Designing an antibody Fv against an ANTAR domain-containing protein

The target is an ANTAR domain-containing protein from an unclassified Mesorhizobium: MRNGREGTLIGIVEYESPTIVRELLDADAQAIIAKPIHPFGILSTLSVASSRYRFERRQNSKIVKLEETLRSRRVVNNAVRRLATERSISEDQAYQLIRRWSLEQRISMTQIADHFIAIDEEKDDYSEEF

The starting Fv, numbered sequentially along each chain: VH: EVQLEQSGAELMKPGASVKISCKATGYTSTDSAIEWIKQRPGHSLEWIGEIDIEAGYAYYNEKVKGKVTFTADASSNTAYMQLSSLTSEDSAVYYCARRDYDGTYWGQGTTLTVSS VL: DIELTQSPATLSVTPGDSVSLSCRASQSVGNYLHWYQQKSHESPRLLIKYANTLQSGIPSRFSGSGSGTDFTLSINSVETEDFGVYFCQQGLNMPLTFGGGTKLDIK

Predicted complex (target, then binder):
């Protein structure tokens, strides 16, 4: 119950068998509580499971943000080089043109660069290989 | 509405390093580029470079290569400029500036004094 | 680097005079030329962007003209609040560069 959902998965079982434990691990359960449920231990189990869930979410969010930053750098670099070639201008000048466009249109540099990638992918994938 | 607030004045010794901050408030645009400008007493303005927080680019004036490092924290909308191996030639007022669709906004300046 | 040469270096005028400040680039910057005003102990203030576009909040007595390599900032009927230093800046080629400034003094 964790793919695309927010929450901590805790398995509650009447029997601990290798099959049941494996199924809960395959579902990424954070903890397992066996019946009968003892009030004293359940708070500790829930606290640990919740803490692990929050830590994993923070780490995954950091990874996603890093990947977006690297993608943004790549696509903006590509757009700058493409515009410089198409207009026969320096990369510095191409960067300033794209940035002025970004400011005037109130859209990000990455969004403008994505437009250049969509055109490039449409026209000429094979020439880059050879 | 955009306001840029820079960190306070610094008095440093030669050879040290210093980090100057620039925080933007009052408006958030899709363009997150911050420029850094140096002004020595009695001299004109000198562009140090810029950092684009979203695209992760930093562009430096070649004259400051090896002296200056830009970083930024997008979550706090703050840019940083670190100056290393300080000399008396680094004594100046340092400005940050941000371009937006409706103009260019400047910080109040950070005075750096490097003396032995 | 693109050099920007401003002239005159200093201009002494009486309030009410009209003045023109020159900025010449060592190579074409198109219309990527901006004008700033700096008063003593203050940050620069943008006056004109892209050669001739008046920044919001700047009095209409300021105007800019030119393109390519030759640019002019004009001030019609100078007021006492206009005294200070004026810089041009090119924004087309990295490194971005500023002119040496024109100081506008009261006579």

All structures and binding effects here are model predictions, and experiments might show otherwise.

1. Problem: Heavy-chain Ala55 grazes target Thr69, Ser72 and Arg73, heavy-chain Tyr59 rests on target Tyr95, and heavy-chain Arg99 hydrogen-bonds to target Gln96 beside the target's own Arg99. What do Ala55→Lys, Tyr59→Met and Arg99→Gln do together? Solution: Predicted binding is reduced, and the starting design remains the template. The variant has no reliable placement, so contacts cannot explain why.

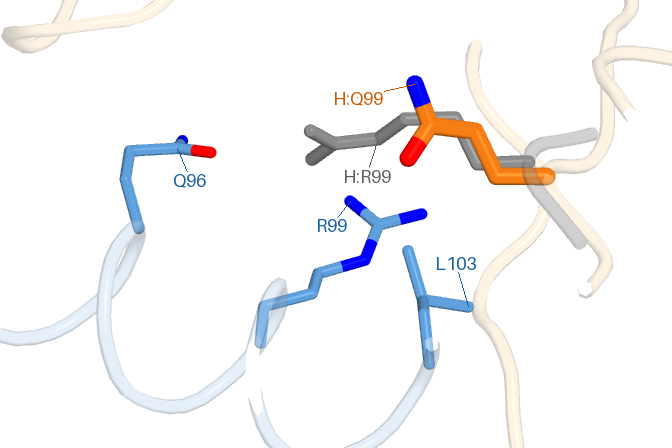
Heavy-chain Arg99→Gln is overlaid on the template pose near target Gln96, Arg99 and Leu103, with the old side chain gray, the new orange and the target blue. Here and below, any dashes link polar atoms that lie close in one sampled model; the discussion ignores those that don't recur across predictions.

2. Problem: Light-chain Tyr32 lies against target Leu97 and Arg100, light-chain Leu92 against target Gln93, and light-chain Met94 against target Asp92 and Tyr95. What follows from Tyr32→Trp, Leu92→Val and Met94→Tyr? Solution: Predicted binding is greatly reduced. The pose is uncertain, though the larger rings may fit poorly.

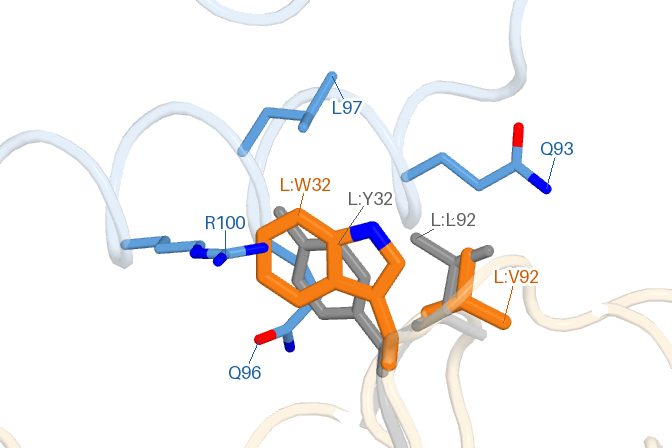
Light-chain Tyr32→Trp and Leu92→Val are overlaid near target Gln93, Leu97 and Arg100.

3. Problem: Heavy-chain Tyr101 leans on target Arg106, while light-chain Asn93, next to Met94, hydrogen-bonds to target Gln93. How does heavy-chain Tyr101→Asn fare with light-chain Asn93→Phe and Met94→Phe? Solution: The combination reduces predicted binding. No dependable structure emerges, and no single mutation can be blamed.

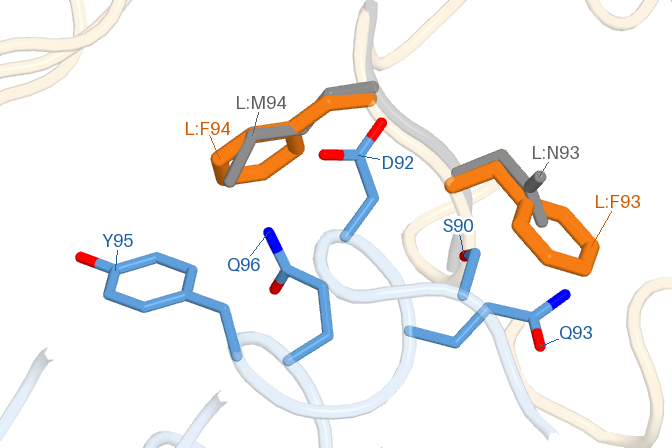
Light-chain Asn93→Phe and Met94→Phe are overlaid near target Asp92, Gln93 and Tyr95.

4. Problem: Heavy-chain Asp31 forms a salt bridge with target Arg99, and heavy-chain Glu54 hydrogen-bonds to target Ser108 and Thr110. What if Asp31→Tyr and Glu54→Asn accompany heavy-chain Tyr101→Asn, beside target Arg106? Solution: Predicted binding is sharply reduced. The geometry is unresolved, but removing two acids may be costly against an arginine-rich surface.

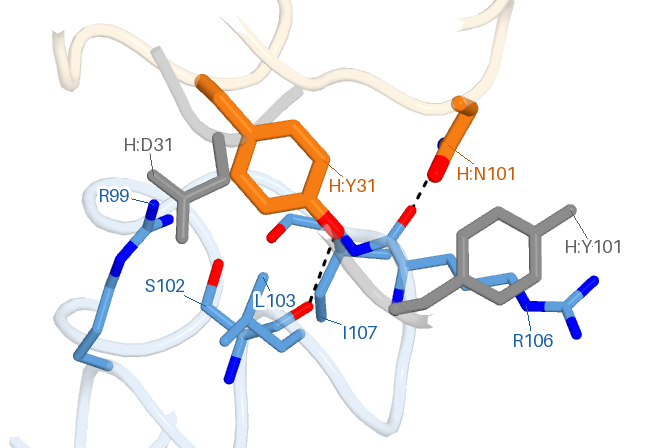
Heavy-chain Asp31→Tyr and Tyr101→Asn appear with target Arg99, Leu103 and Arg106.

5. Problem: Heavy-chain Asp52 skims target Tyr95 and Met109, and light-chain Gly91 skims target Gln96. What comes of Asp52→Asn and Gly91→Val, plus heavy-chain Glu54→Asp, which shortens the acid bonded to target Ser108 and Thr110? Solution: Predicted binding is improved, and this becomes the template. The pose shifts, giving salt bridges from heavy-chain Asp54 and Glu35 to target Lys65 and Arg99, respectively, while hydrogen bonds to target Asn77, Gln96 and Arg100 disappear. Heavy-chain Asn52 and light-chain Val91 make little contact, so the gain may come from the rearrangement.

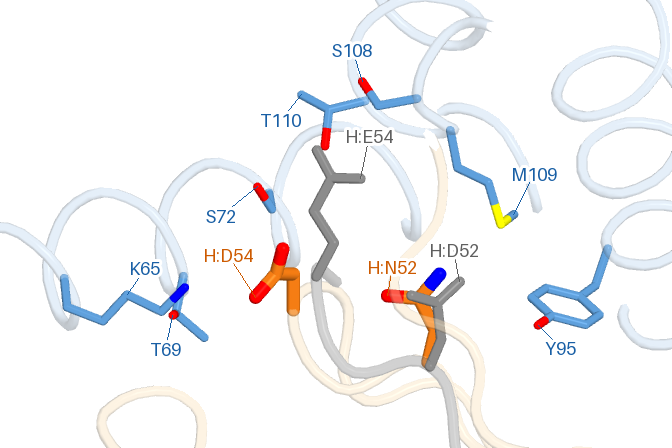
Heavy-chain Glu54→Asp and Asp52→Asn appear with target Lys65, Tyr95, Ser108 and Thr110.

6. Problem: Heavy-chain Tyr57 now touches target Val80 and Tyr95 and hydrogen-bonds to target Glu91 and Asp92. What does Tyr57→Trp do? Solution: Predicted binding is essentially unchanged, so the template stays. Tryptophan loses those hydrogen bonds but covers target Val80, Glu91 and Tyr95, perhaps an even trade.

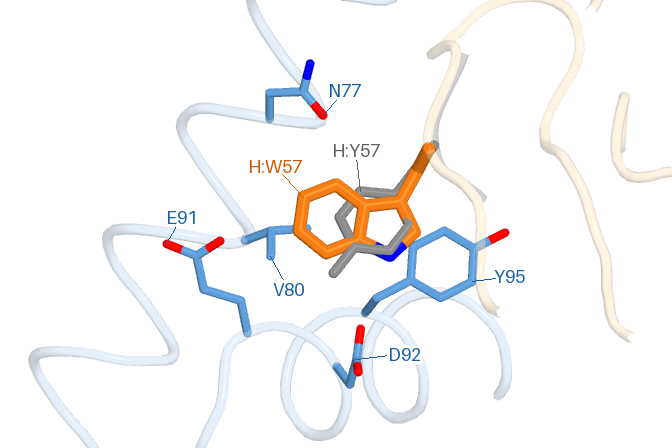
Heavy-chain Tyr57→Trp appears with target Val80, Glu91, Asp92 and Tyr95.

7. Problem: Heavy-chain Gly56 scarcely reaches target Arg73. What happens with Gly56→Trp? Solution: Predicted binding is about unchanged, and glycine stays. The ring settles against target Arg73, but losses elsewhere, including the salt bridge to target Lys65, may offset it.

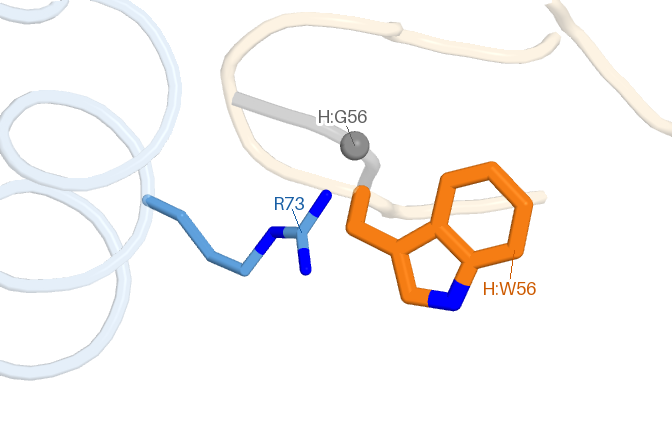
Heavy-chain Gly56→Trp appears with target Arg73.

8. Problem: Light-chain Leu92 hydrogen-bonds through its backbone to target Arg100. How does Leu92→Ala fare? Solution: It leaves predicted binding roughly unchanged and is not kept. Alanine makes the same backbone bond, suggesting the leucine side chain adds little here.

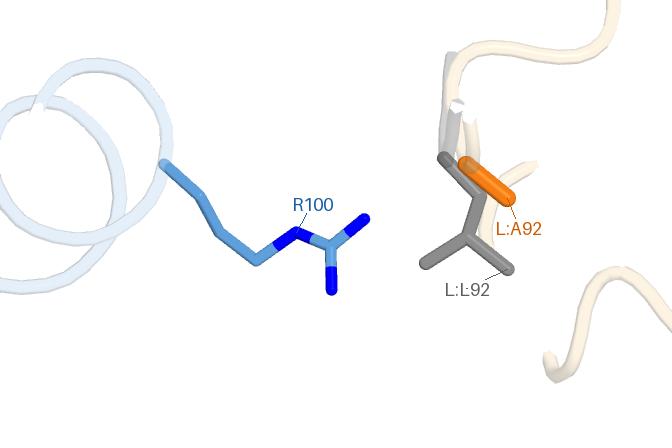
Light-chain Leu92→Ala appears with target Arg100.

9. Problem: Heavy-chain Arg99 sits near target Arg99. What does heavy-chain Arg99→Glu do? Solution: Predicted binding is improved, and the mutation enters the template. Glutamate forms a salt bridge with target Arg100 and rests on target Leu103. Elsewhere, heavy-chain Asn52 gains a hydrogen bond to target Tyr95, and the bridge to target Lys65 is lost. This lone mutation probably helps by turning repulsion into attraction.

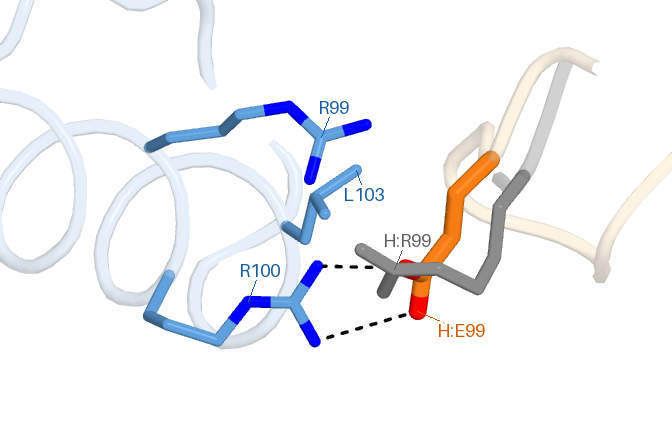
Heavy-chain Arg99→Glu appears with target Arg99, Arg100 and Leu103.

10. Problem: Heavy-chain Tyr57 contacts target Asp92 and Tyr95, heavy-chain Glu99 pairs with target Arg100, and light-chain Val91 now meets target Gln96 and Arg100. What about Tyr57→Ser, Glu99→Leu and Val91→Ser? Solution: Predicted binding is greatly reduced, with no trustworthy pose. Losing a ring, a charge and a branched side chain together plausibly removes both packing and attraction.

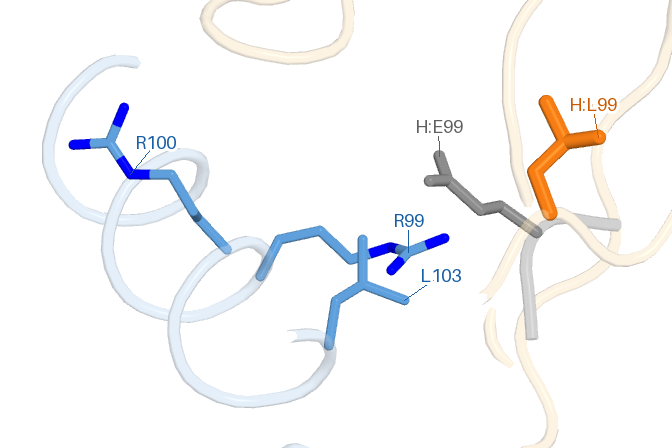
Heavy-chain Glu99→Leu appears with target Arg99, Arg100 and Leu103.

11. Problem: Heavy-chain Ile53 bonds through its backbone to target Arg73. Heavy-chain Tyr101 lies on target Leu103, Arg106 and Ile107 and hydrogen-bonds to the target backbone at Ile107 and Ser108. Light-chain Asn93 hydrogen-bonds to target Gln93. What do Ile53→Trp, Tyr101→Phe and Asn93→Phe bring? Solution: Predicted binding is improved, and all three join the template. Heavy-chain Trp53 keeps the backbone bond, heavy-chain Phe101 keeps the packing without the hydroxyl's bonds, and light-chain Phe93 only brushes target Gln93. Light-chain Tyr50 gains packing against target Arg100. These contacts do not clearly explain the gain.

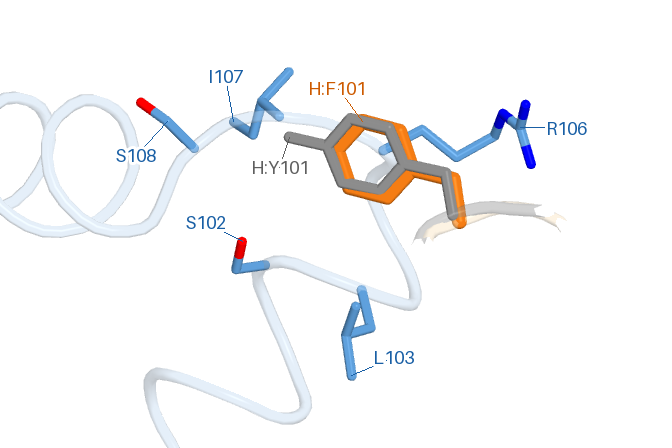
Heavy-chain Tyr101→Phe appears with target Leu103, Arg106, Ile107 and Ser108.

12. Problem: Heavy-chain Phe101 occupies that same patch, heavy-chain Asp102 forms a salt bridge with target Arg106, and the backbone of light-chain Leu92 now bonds to target Gln93. What follows from Phe101→Leu, Asp102→Pro and Leu92→Phe? Solution: Predicted binding is reduced. Leucine loses the contact with target Ile107 and the backbone bond to target Arg106, and proline gives up the salt bridge. These losses likely outweigh the new contact between light-chain Phe92 and target Leu97.

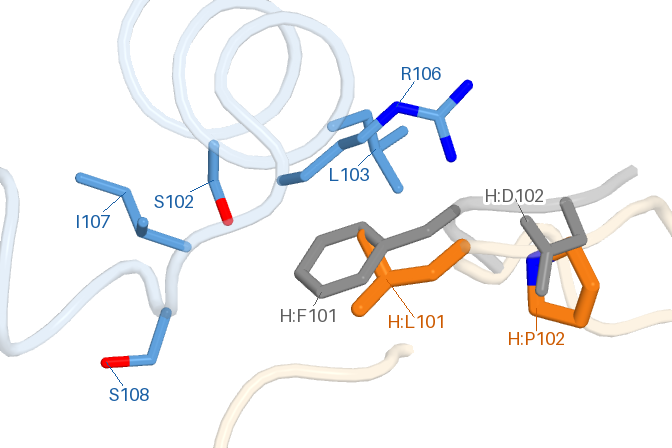
Heavy-chain Phe101→Leu and Asp102→Pro appear with target Leu103, Arg106 and Ile107.

13. Problem: Heavy-chain Ala55 lightly meets target Arg73, Val76, Asn77 and Tyr95, heavy-chain Tyr57 hydrogen-bonds to target Asp92, and light-chain Met94 rests on target Tyr95 and Gln96. How do Ala55→Asp, Tyr57→Trp and Met94→Thr fare? Solution: Predicted binding is strongly reduced, and the variant cannot be placed reliably. Tryptophan alone is neutral in round 6, on an earlier template, so suspicion leans toward the added charge or the shorter threonine.

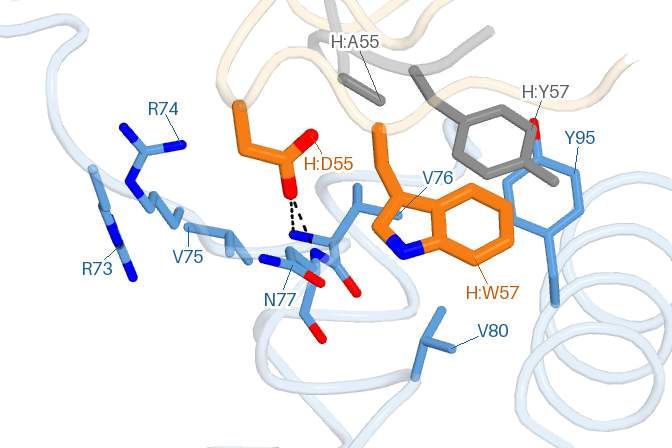
Heavy-chain Tyr57→Trp and Ala55→Asp appear with target Arg73, Val76, Asn77 and Tyr95.

14. Problem: Heavy-chain Asp31 now lies against target Met109. What does Asp31→Ser do? Solution: Predicted binding is effectively unchanged, and aspartate stays. Serine hydrogen-bonds to target Arg99 instead, so the charge seems dispensable in this pose.

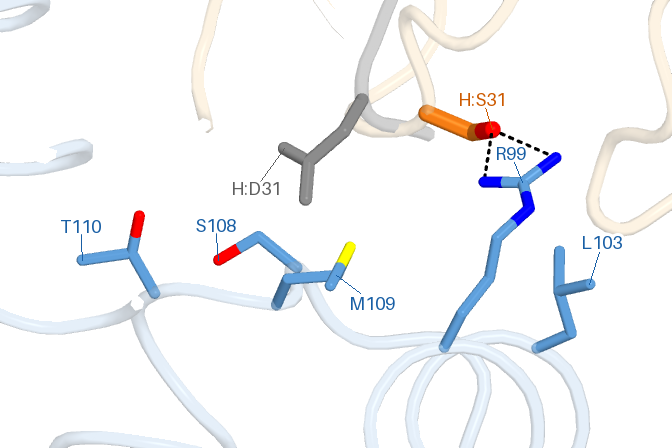
Heavy-chain Asp31→Ser appears with target Arg99 and Met109.

15. Problem: Heavy-chain Gly56 still just grazes target Arg73. What comes of Gly56→Asn? Solution: Predicted binding is about unchanged, and the template stands. Asparagine rests against target Arg73, as tryptophan does in round 7, suggesting this contact is worth little.

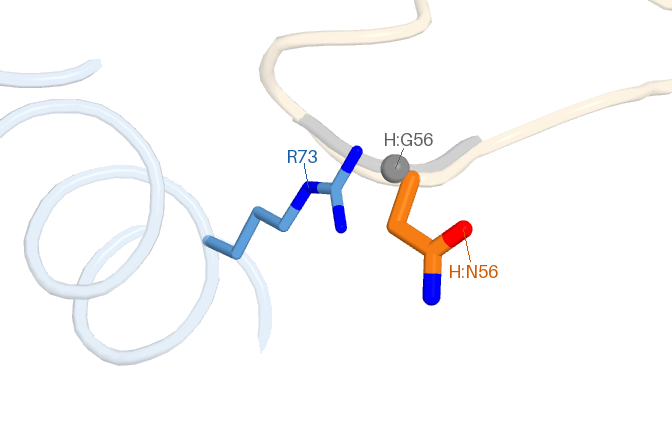
Heavy-chain Gly56→Asn appears with target Arg73.

The best design comes from round 11 and carries heavy-chain Asp52→Asn, Ile53→Trp, Glu54→Asp, Arg99→Glu and Tyr101→Phe with light-chain Gly91→Val and Asn93→Phe. Its predicted binding is greatly improved over the start, and its interface is modelled with moderate confidence. Its sequence is: VH: EVQLEQSGAELMKPGASVKISCKATGYTSTDSAIEWIKQRPGHSLEWIGEINWDAGYAYYNEKVKGKVTFTADASSNTAYMQLSSLTSEDSAVYYCAREDFDGTYWGQGTTLTVSS VL: DIELTQSPATLSVTPGDSVSLSCRASQSVGNYLHWYQQKSHESPRLLIKYANTLQSGIPSRFSGSGSGTDFTLSINSVETEDFGVYFCQQVLFMPLTFGGGTKLDIK

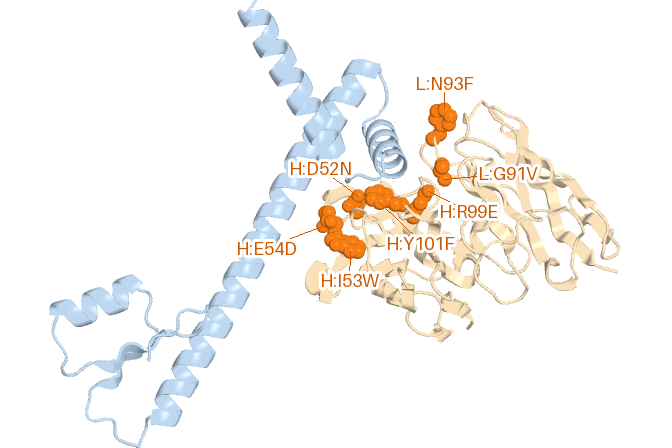
The final complex shows the target in pale blue, the binder in pale orange and the mutated side chains as orange spheres.

What does this target want? The predictions favor acids facing its arginines: heavy-chain Glu50, Glu99 and Asp102 pair with target Arg99, Arg100 and Arg106, respectively. The clearest lesson is to prefer glutamate over arginine at heavy-chain position 99, the only gain traced to a single mutation.

The favored design surrounds these charges with rings and nonpolar side chains. Heavy-chain Phe101 covers target Leu103, Arg106 and Ile107, while light-chain Tyr32 and Tyr50 meet target Arg100 and Glu104. Heavy-chain Tyr57 and light-chain Met94 lie against target Tyr95, which also hydrogen-bonds to heavy-chain Asn52.

Heavy-chain positions 31 and 56 and light-chain position 92 tolerate the single mutations tried. The predictions discourage replacing light-chain Met94 or removing the ring at heavy-chain position 101 or the acid beside it, although those warnings rest on combined mutations.